User: How can a minibinder cover a patch of exposed aromatic and aliphatic side chains while also accommodating the charged residues around it? That is the problem at this site on a Parabacteroides type II toxin-antitoxin system RelE/ParE family toxin.

Target: MEGAKKKPVVVSFLFFSSVDQIFEYGKITFGEKKAIEYENLIYGTVRQLTSSYLLNAEYPYLPTKDKRYRRAILPAHFILYRITKERIEVLNILHQAVSITQVKKNRNIKP

Starting binder: MSELQRNLKKLFEILDGYEPGVPFPDYKPFEVVSSSPDELSDEELEELLKKLIKVFKKSGPDEEETLDNIFSTYLAYFRVRGVIERRKAAR

Predicted starting complex, target first:
Amino acid sequence: MEGAKKKPVVVSFLFFSSVDQIFEYGKITFGEKKAIEYENLIYGTVRQLTSSYLLNAEYPYLPTKDKRYRRAILPAHFILYRITKERIEVLNILHQAVSITQVKKNRNIKP
Amino acid sequence: MSELQRNLKKLFEILDGYEPGVPFPDYKPFEVVSSSPDELSDEELEELLKKLIKVFKKSGPDEEETLDNIFSTYLAYFRVRGVIERRKAAR
Repeated sequence: MEGAKKKPVVVSFLFFSSVDQIFEYGKITFGEKKAIEYENLIYGTVRQLTSSYLLNAEYPYLPTKDKRYRRAILPAHFILYRITKERIEVLNILHQAVSITQVKKNRNIKP
Repeated sequence: MSELQRNLKKLFEILDGYEPGVPFPDYKPFEVVSSSPDELSDEELEELLKKLIKVFKKSGPDEEETLDNIFSTYLAYFRVRGVIERRKAAR
């Protein structure tokens, strides 16, 4: 049993723009079926954060006392989110190869 | 009537009946329409965009929204906007 208290999840507008770009790339590159499958994996990962938000490691380049900035890992991307007292805030989804500087630009997104 | 057109009609009905915090009765119409937005006419795209914006205006800060509603409406919105913008750029 995970023991974590359930928290509602909110999602930024930028996250959805990013998912749309990922889907279009996947559709062109791997076909519609594969793109839908990956999109569903992204969905499922976000949905699980209501209970699983403590299972993902802190993002080491945004350290805080309470380790609030975390990444949920996917095959080619990660979902950057922030834990607050009241809720889980999904900030963006980023390709695994993006620079630390680009990741940090997402720190102040407000869902 | 094509599968796309049947699902678009269902999607319009679902969006018209939207209540904040209440799960949509069916998510399949979102999946079908969002997968093939290039097949919609300009008029259908604009109508769908209008209805999606109306849902966003109703989903105020005081209600909890299900993730399924959030994902289905926002992804549809971005795909519809993407087609509209591409068609404008091609003119």

Model: The starting binder lays its fourth helix across the target's Phe13, Phe16 and Tyr43, with the target's Asp20, Glu39 and Arg47 at the edges. Every structure and outcome here comes from a computational prediction, with nothing measured in a lab. The best design so far serves as each candidate's parent.

User: The binder's Arg79 forms salt bridges with the target's Asp20 and Glu39 and rests against its Phe23. What happens with asparagine in place of Arg79?

Model: Predicted affinity falls sharply, and no reliable bound arrangement emerges. Asparagine is short and neutral, so it probably cannot replace arginine's pairing with those acids.

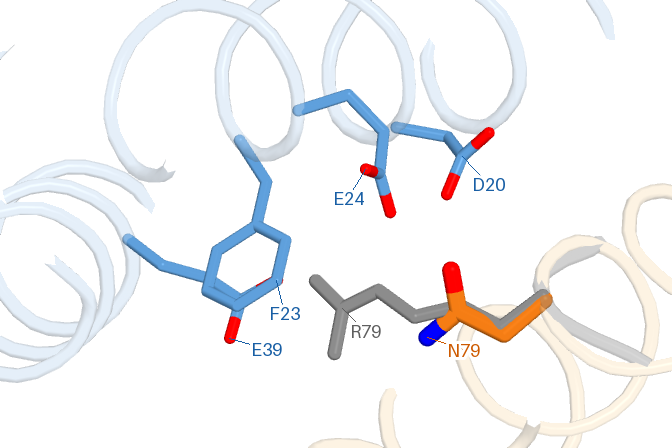
Asparagine (orange) in place of Arg79 (gray), overlaid on the parent's pose, with target Asp20, Phe23, Glu24 and Glu39 in blue. These views use one predicted model apiece and draw its polar contacts as dashes; the text goes by what most predictions agree on, which may be fewer bonds.

User: What about phenylalanine in place of Tyr74, which lies against the target's Phe13 and Phe16?

Model: This candidate is predicted to bind far worse, and its placement is uncertain. Only a hydroxyl is removed, and the parent's contacts do not explain why that matters so much.

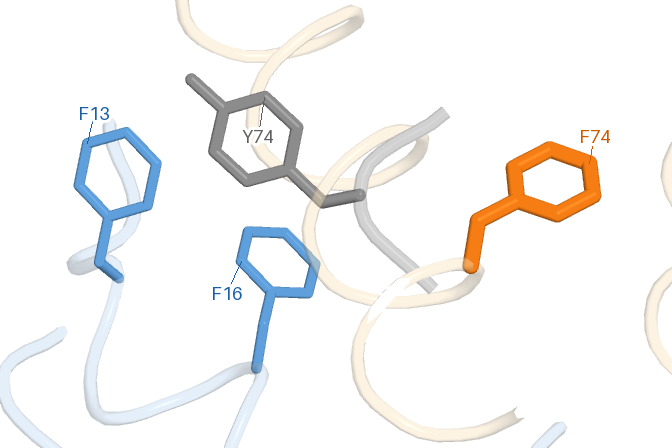
Phenylalanine in place of Tyr74, overlaid on the parent's pose, beside target Phe13 and Phe16.

User: Take valine in place of Ile70 with glutamine in place of Phe71. Both original residues touch the target's Phe16, and Phe71 also meets its Tyr43, Val46 and Arg47.

Model: The pair comes out far behind in the prediction, with no dependable pose. A polar amide probably suits that hydrophobic patch poorly, though the shorter valine may contribute.

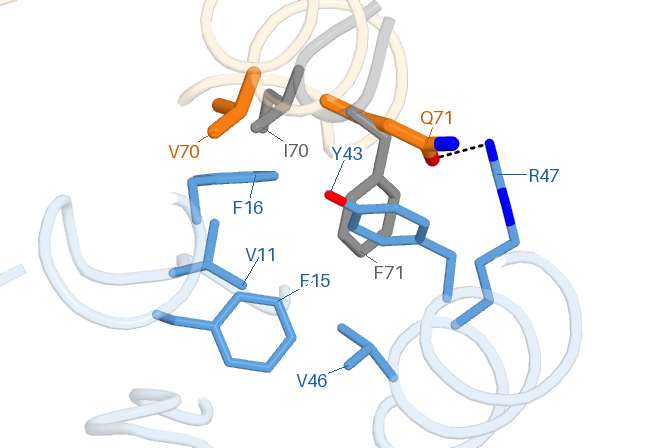
Valine in place of Ile70 and glutamine in place of Phe71, near target Phe16, Tyr43, Val46 and Arg47.

User: And valine in place of Leu67, which contacts the target's Val9 and Arg47, with proline in place of the salt-bridging Arg79?

Model: Together they are computed to be strongly unfavorable, and the binder cannot be placed with confidence. Proline removes a charge and may distort the helix, while valine has less reach than leucine. Their effects cannot be separated.

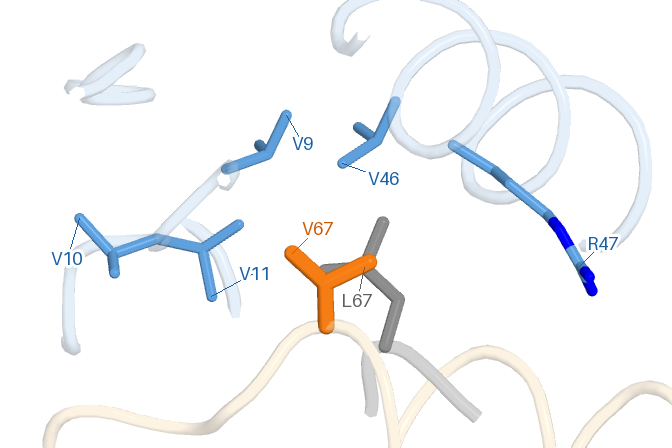
Valine in place of Leu67, with target Val9, Val10, Val11, Val46 and Arg47.

User: The binder's Ser72 has no consistent contact with the target. How does alanine in place of Ser72 fare?

Model: Predicted affinity is essentially unchanged, so the starting design remains the parent. Alanine finds no lasting partner either, which likely explains the indifference.

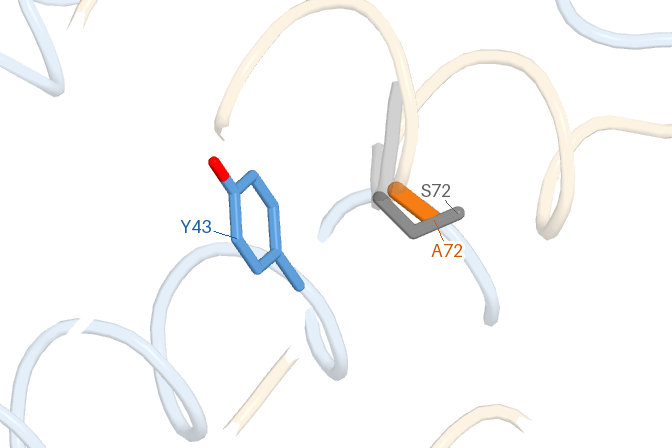
Alanine in place of Ser72, shown with target Tyr43.

User: What about glycine in place of Asp62 and threonine in place of Glu63? Neither original loop residue holds a contact with the target.

Model: Predicted affinity rises greatly, and this candidate becomes the parent. The binder shifts, its Gly62 makes a backbone-to-backbone hydrogen bond with target Val9, and its Thr63 grazes target Thr50. The binder's Pro61 now sits against target Pro8 and Val10, and its Glu64 pairs with target Lys6. Glycine's flexibility may let the loop settle beside the target's strand, but neither edit is tested alone.

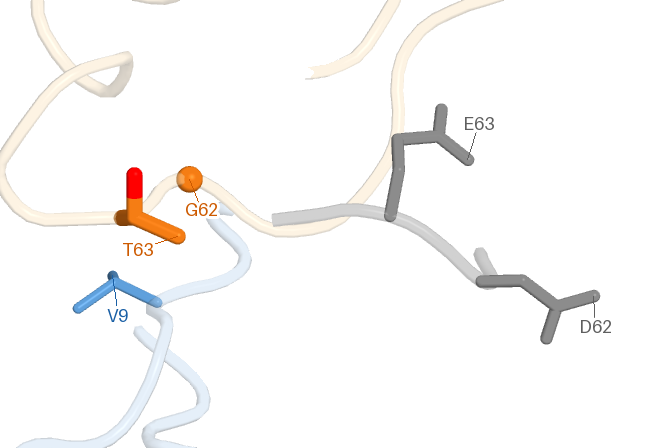
Glycine in place of Asp62 and threonine in place of Glu63, near target Val9, with the earlier binder overlaid on the new pose.

User: In this parent, Leu75 leans on the target's Glu39. What does alanine in place of Leu75 do?

Model: It is predicted to strengthen binding and is carried forward. Ala75 only brushes target Glu39 and Tyr43, and the binder's Phe71 loses contact with target Arg47. Removing a bulky, greasy group from beside a carboxylate may help, though the contacts alone do not account for the gain.

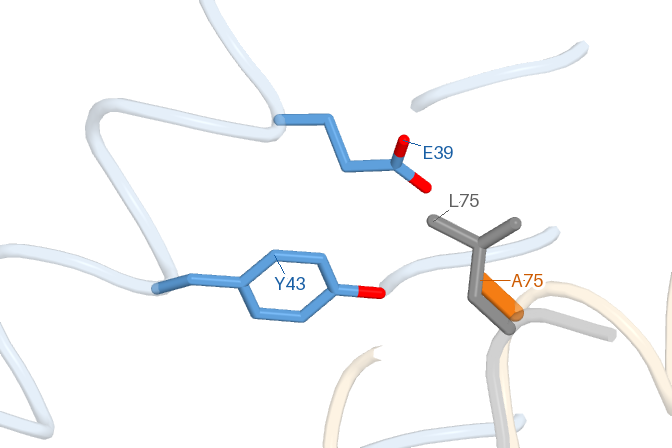
Alanine in place of Leu75, beside target Glu39 and Tyr43.

User: Consider lysine in place of Glu64, the partner of target Lys6, plus histidine in place of Arg81, which skims target Phe13.

Model: The candidate comes out level in the prediction, and the parent stays. Lys64 rests on target Arg47 instead of pairing with Lys6, while His81 has no stable contact. The salt bridge may be dispensable, or the new contact may offset its loss.

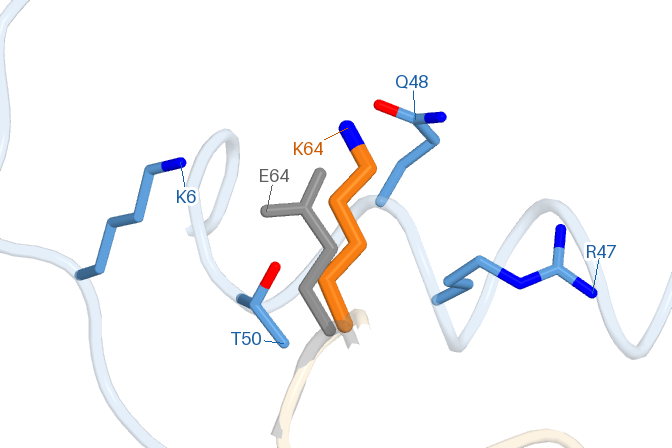
Lysine in place of Glu64, with target Lys6, Arg47, Gln48 and Thr50.

User: What about leucine in place of both Phe71 and Phe78? The first covers target Phe16, Tyr43 and Val46, and the second target Phe13, Phe16, Ser17 and Asp20.

Model: That is predicted to weaken binding greatly. Leu71 misses target Val46, Leu78 misses target Ser17, and the binder's Ile70 leaves target Phe16. New contacts from the binder's Leu67 to target Val46 and its Ala75 to target Tyr43 do not compensate. One or both sites probably need a broad ring.

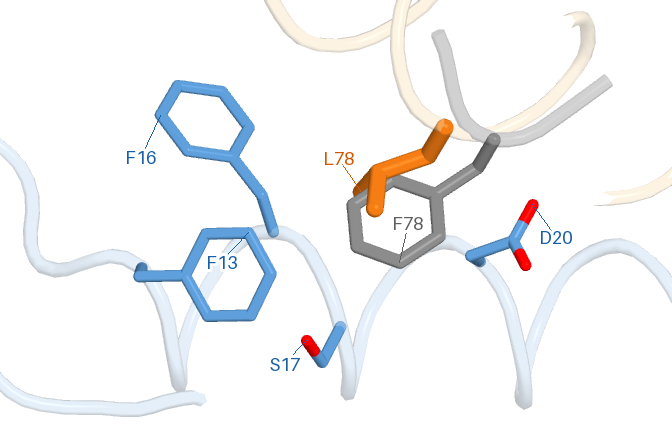
Leucine in place of Phe78, among target Phe13, Phe16, Ser17 and Asp20.

User: The parent's Arg79 touches target Phe23 and pairs with target Glu39. How about methionine in place of Arg79?

Model: It is predicted to bind worse. Methionine keeps neither contact, suggesting that a long side chain without the positive charge is not enough.

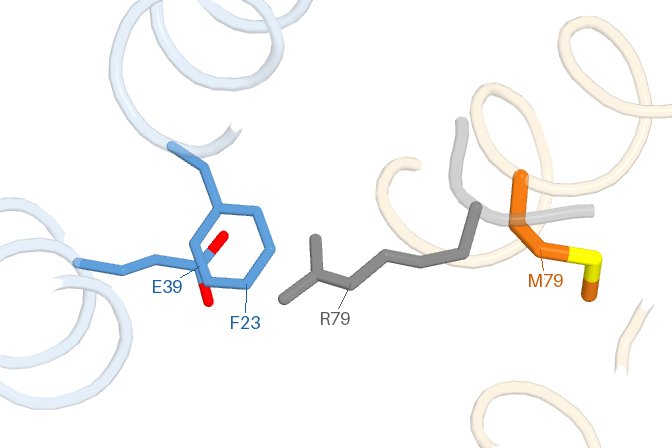
Methionine in place of Arg79, with target Phe23 and Glu39.

User: Suppose glycine goes in place of Ile70 and tyrosine in place of Phe78. Both original residues contact target Phe16, with Phe78 also spanning target Phe13, Ser17 and Asp20.

Model: Predicted affinity falls steeply. Tyr78 keeps those neighbors, but Gly70 hardly reaches Phe16. The binder shifts, bringing its Leu67 onto target Val46, while its loop loses contacts with target Lys6, Pro8 and Val9. Glycine may leave a gap and loosen the helix, although tyrosine could share responsibility.

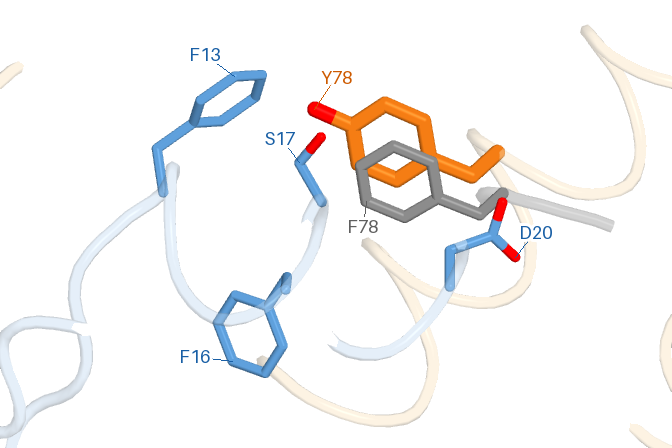
Tyrosine in place of Phe78, with target Phe13, Phe16, Ser17 and Asp20.

User: Phe56, in the binder's third helix, has no regular target contact. What comes of methionine in place of Phe56?

Model: This candidate comes out ahead in the prediction and becomes the parent. Met56 reaches target Phe13, probably because its flexible chain can bend where a rigid ring cannot.

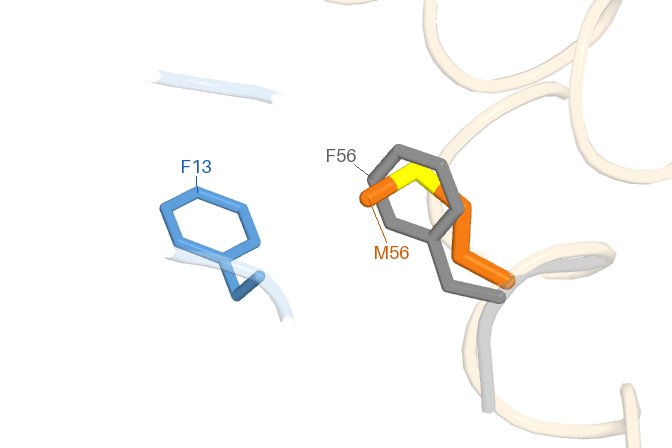
Methionine in place of Phe56, beside target Phe13.

User: And glutamate in place of Arg81, which lightly touches target Phe13?

Model: The edit is computed to be neutral and is not kept. Glu81 makes no persistent contact, so this position seems too peripheral for its charge to matter.

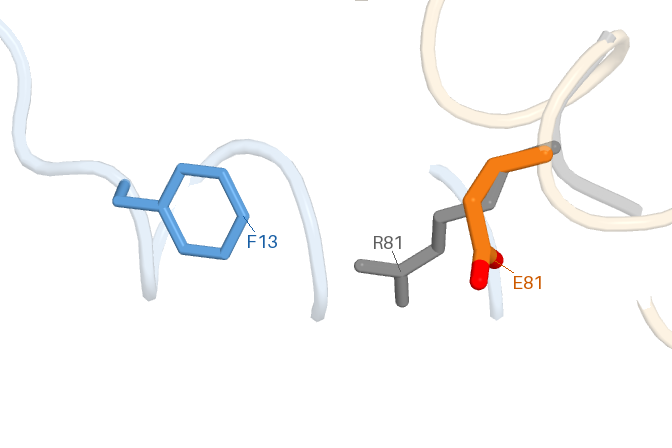
Glutamate in place of Arg81, shown with target Phe13.

User: The binder's Tyr77 lies against target Phe13. What about phenylalanine in place of Tyr77?

Model: Predicted affinity holds steady, and the parent is retained. The ring still meets Phe13, so the hydroxyl appears to add little here.

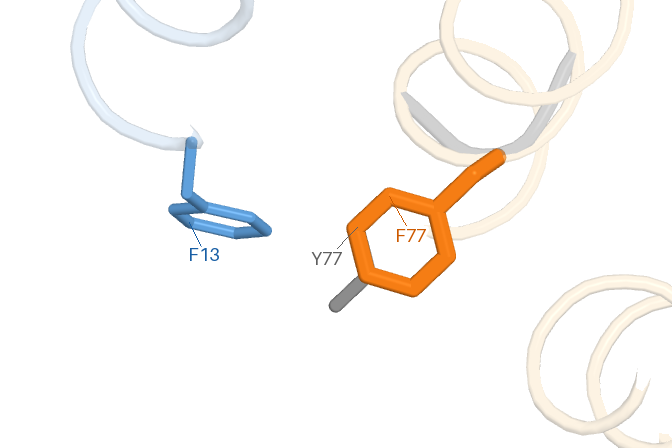
Phenylalanine in place of Tyr77, beside target Phe13.

User: What about asparagine in place of Phe78 with valine in place of Arg79? The ring covers target Phe13, Phe16, Ser17 and Asp20, and the arginine engages target Phe23 and Glu39.

Model: The combination is predicted to bind much worse. Asn78 only grazes target Phe16 and Ser17, and Val79 has no firm contact. Losing both aromatic packing and a salt bridge is the likely cause.

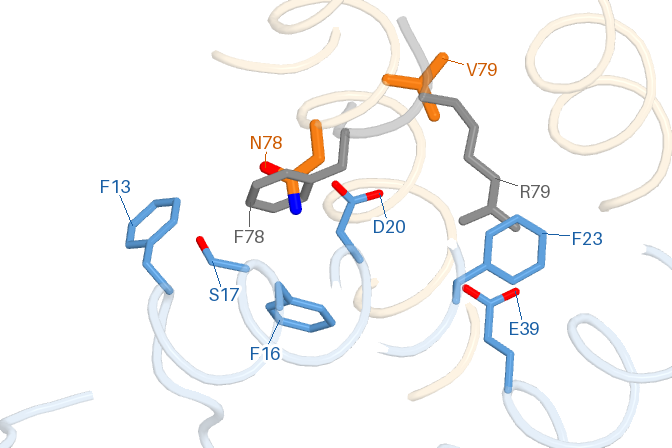
Asparagine in place of Phe78 and valine in place of Arg79, with target Phe13, Phe16, Ser17, Asp20, Phe23 and Glu39.

User: How does tyrosine in place of Phe78 do alone, on that same patch of target Phe13, Phe16, Ser17 and Asp20?

Model: It comes out behind in the prediction. Its neighbors are unchanged, so the contacts offer no explanation. The hydroxyl may be crowded or costly to bury.

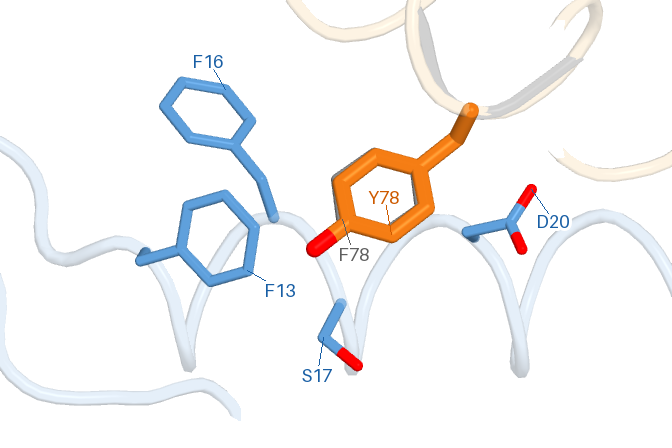
Tyrosine in place of Phe78, among target Phe13, Phe16, Ser17 and Asp20.

User: Which design is best overall?

Model: The one with methionine in place of Phe56, glycine in place of Asp62, threonine in place of Glu63 and alanine in place of Leu75. It is predicted to bind far better than the start, with a confidently modelled interface.

Its sequence: MSELQRNLKKLFEILDGYEPGVPFPDYKPFEVVSSSPDELSDEELEELLKKLIKVMKKSGPGTEETLDNIFSTYAAYFRVRGVIERRKAAR

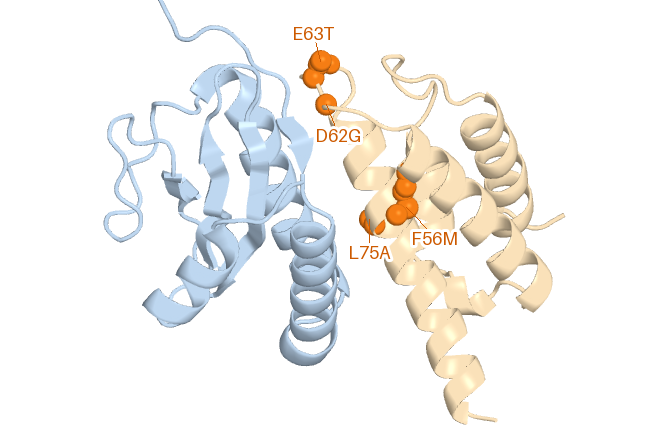
The whole final complex, with the target pale blue, the binder pale orange and side chains that differ from the start as orange spheres.

User: What does this target want from a binder?

Model: The predictions favor a hydrophobic helix face, with the binder's Ile70, Phe71, Tyr74 and Phe78 gathered around target Phe16. At its edges, the binder's Arg79 supplies a long, positive side chain for target Glu39, and its Leu67 and Asp68 meet target Arg47, though neither of those two is varied alone. They also favor methionine at binder position 56, reaching target Phe13, a small residue at 75, and a Gly62 and Thr63 loop that hydrogen-bonds to the backbone of target Val9.

Binder positions 64, 72, 77 and 81 tolerate the edits tried. The predictions argue against removing the charge at 79, shrinking the central hydrophobic side chains, or treating phenylalanine and tyrosine as interchangeable: position 74 prefers the hydroxyl, while 78 does better without it.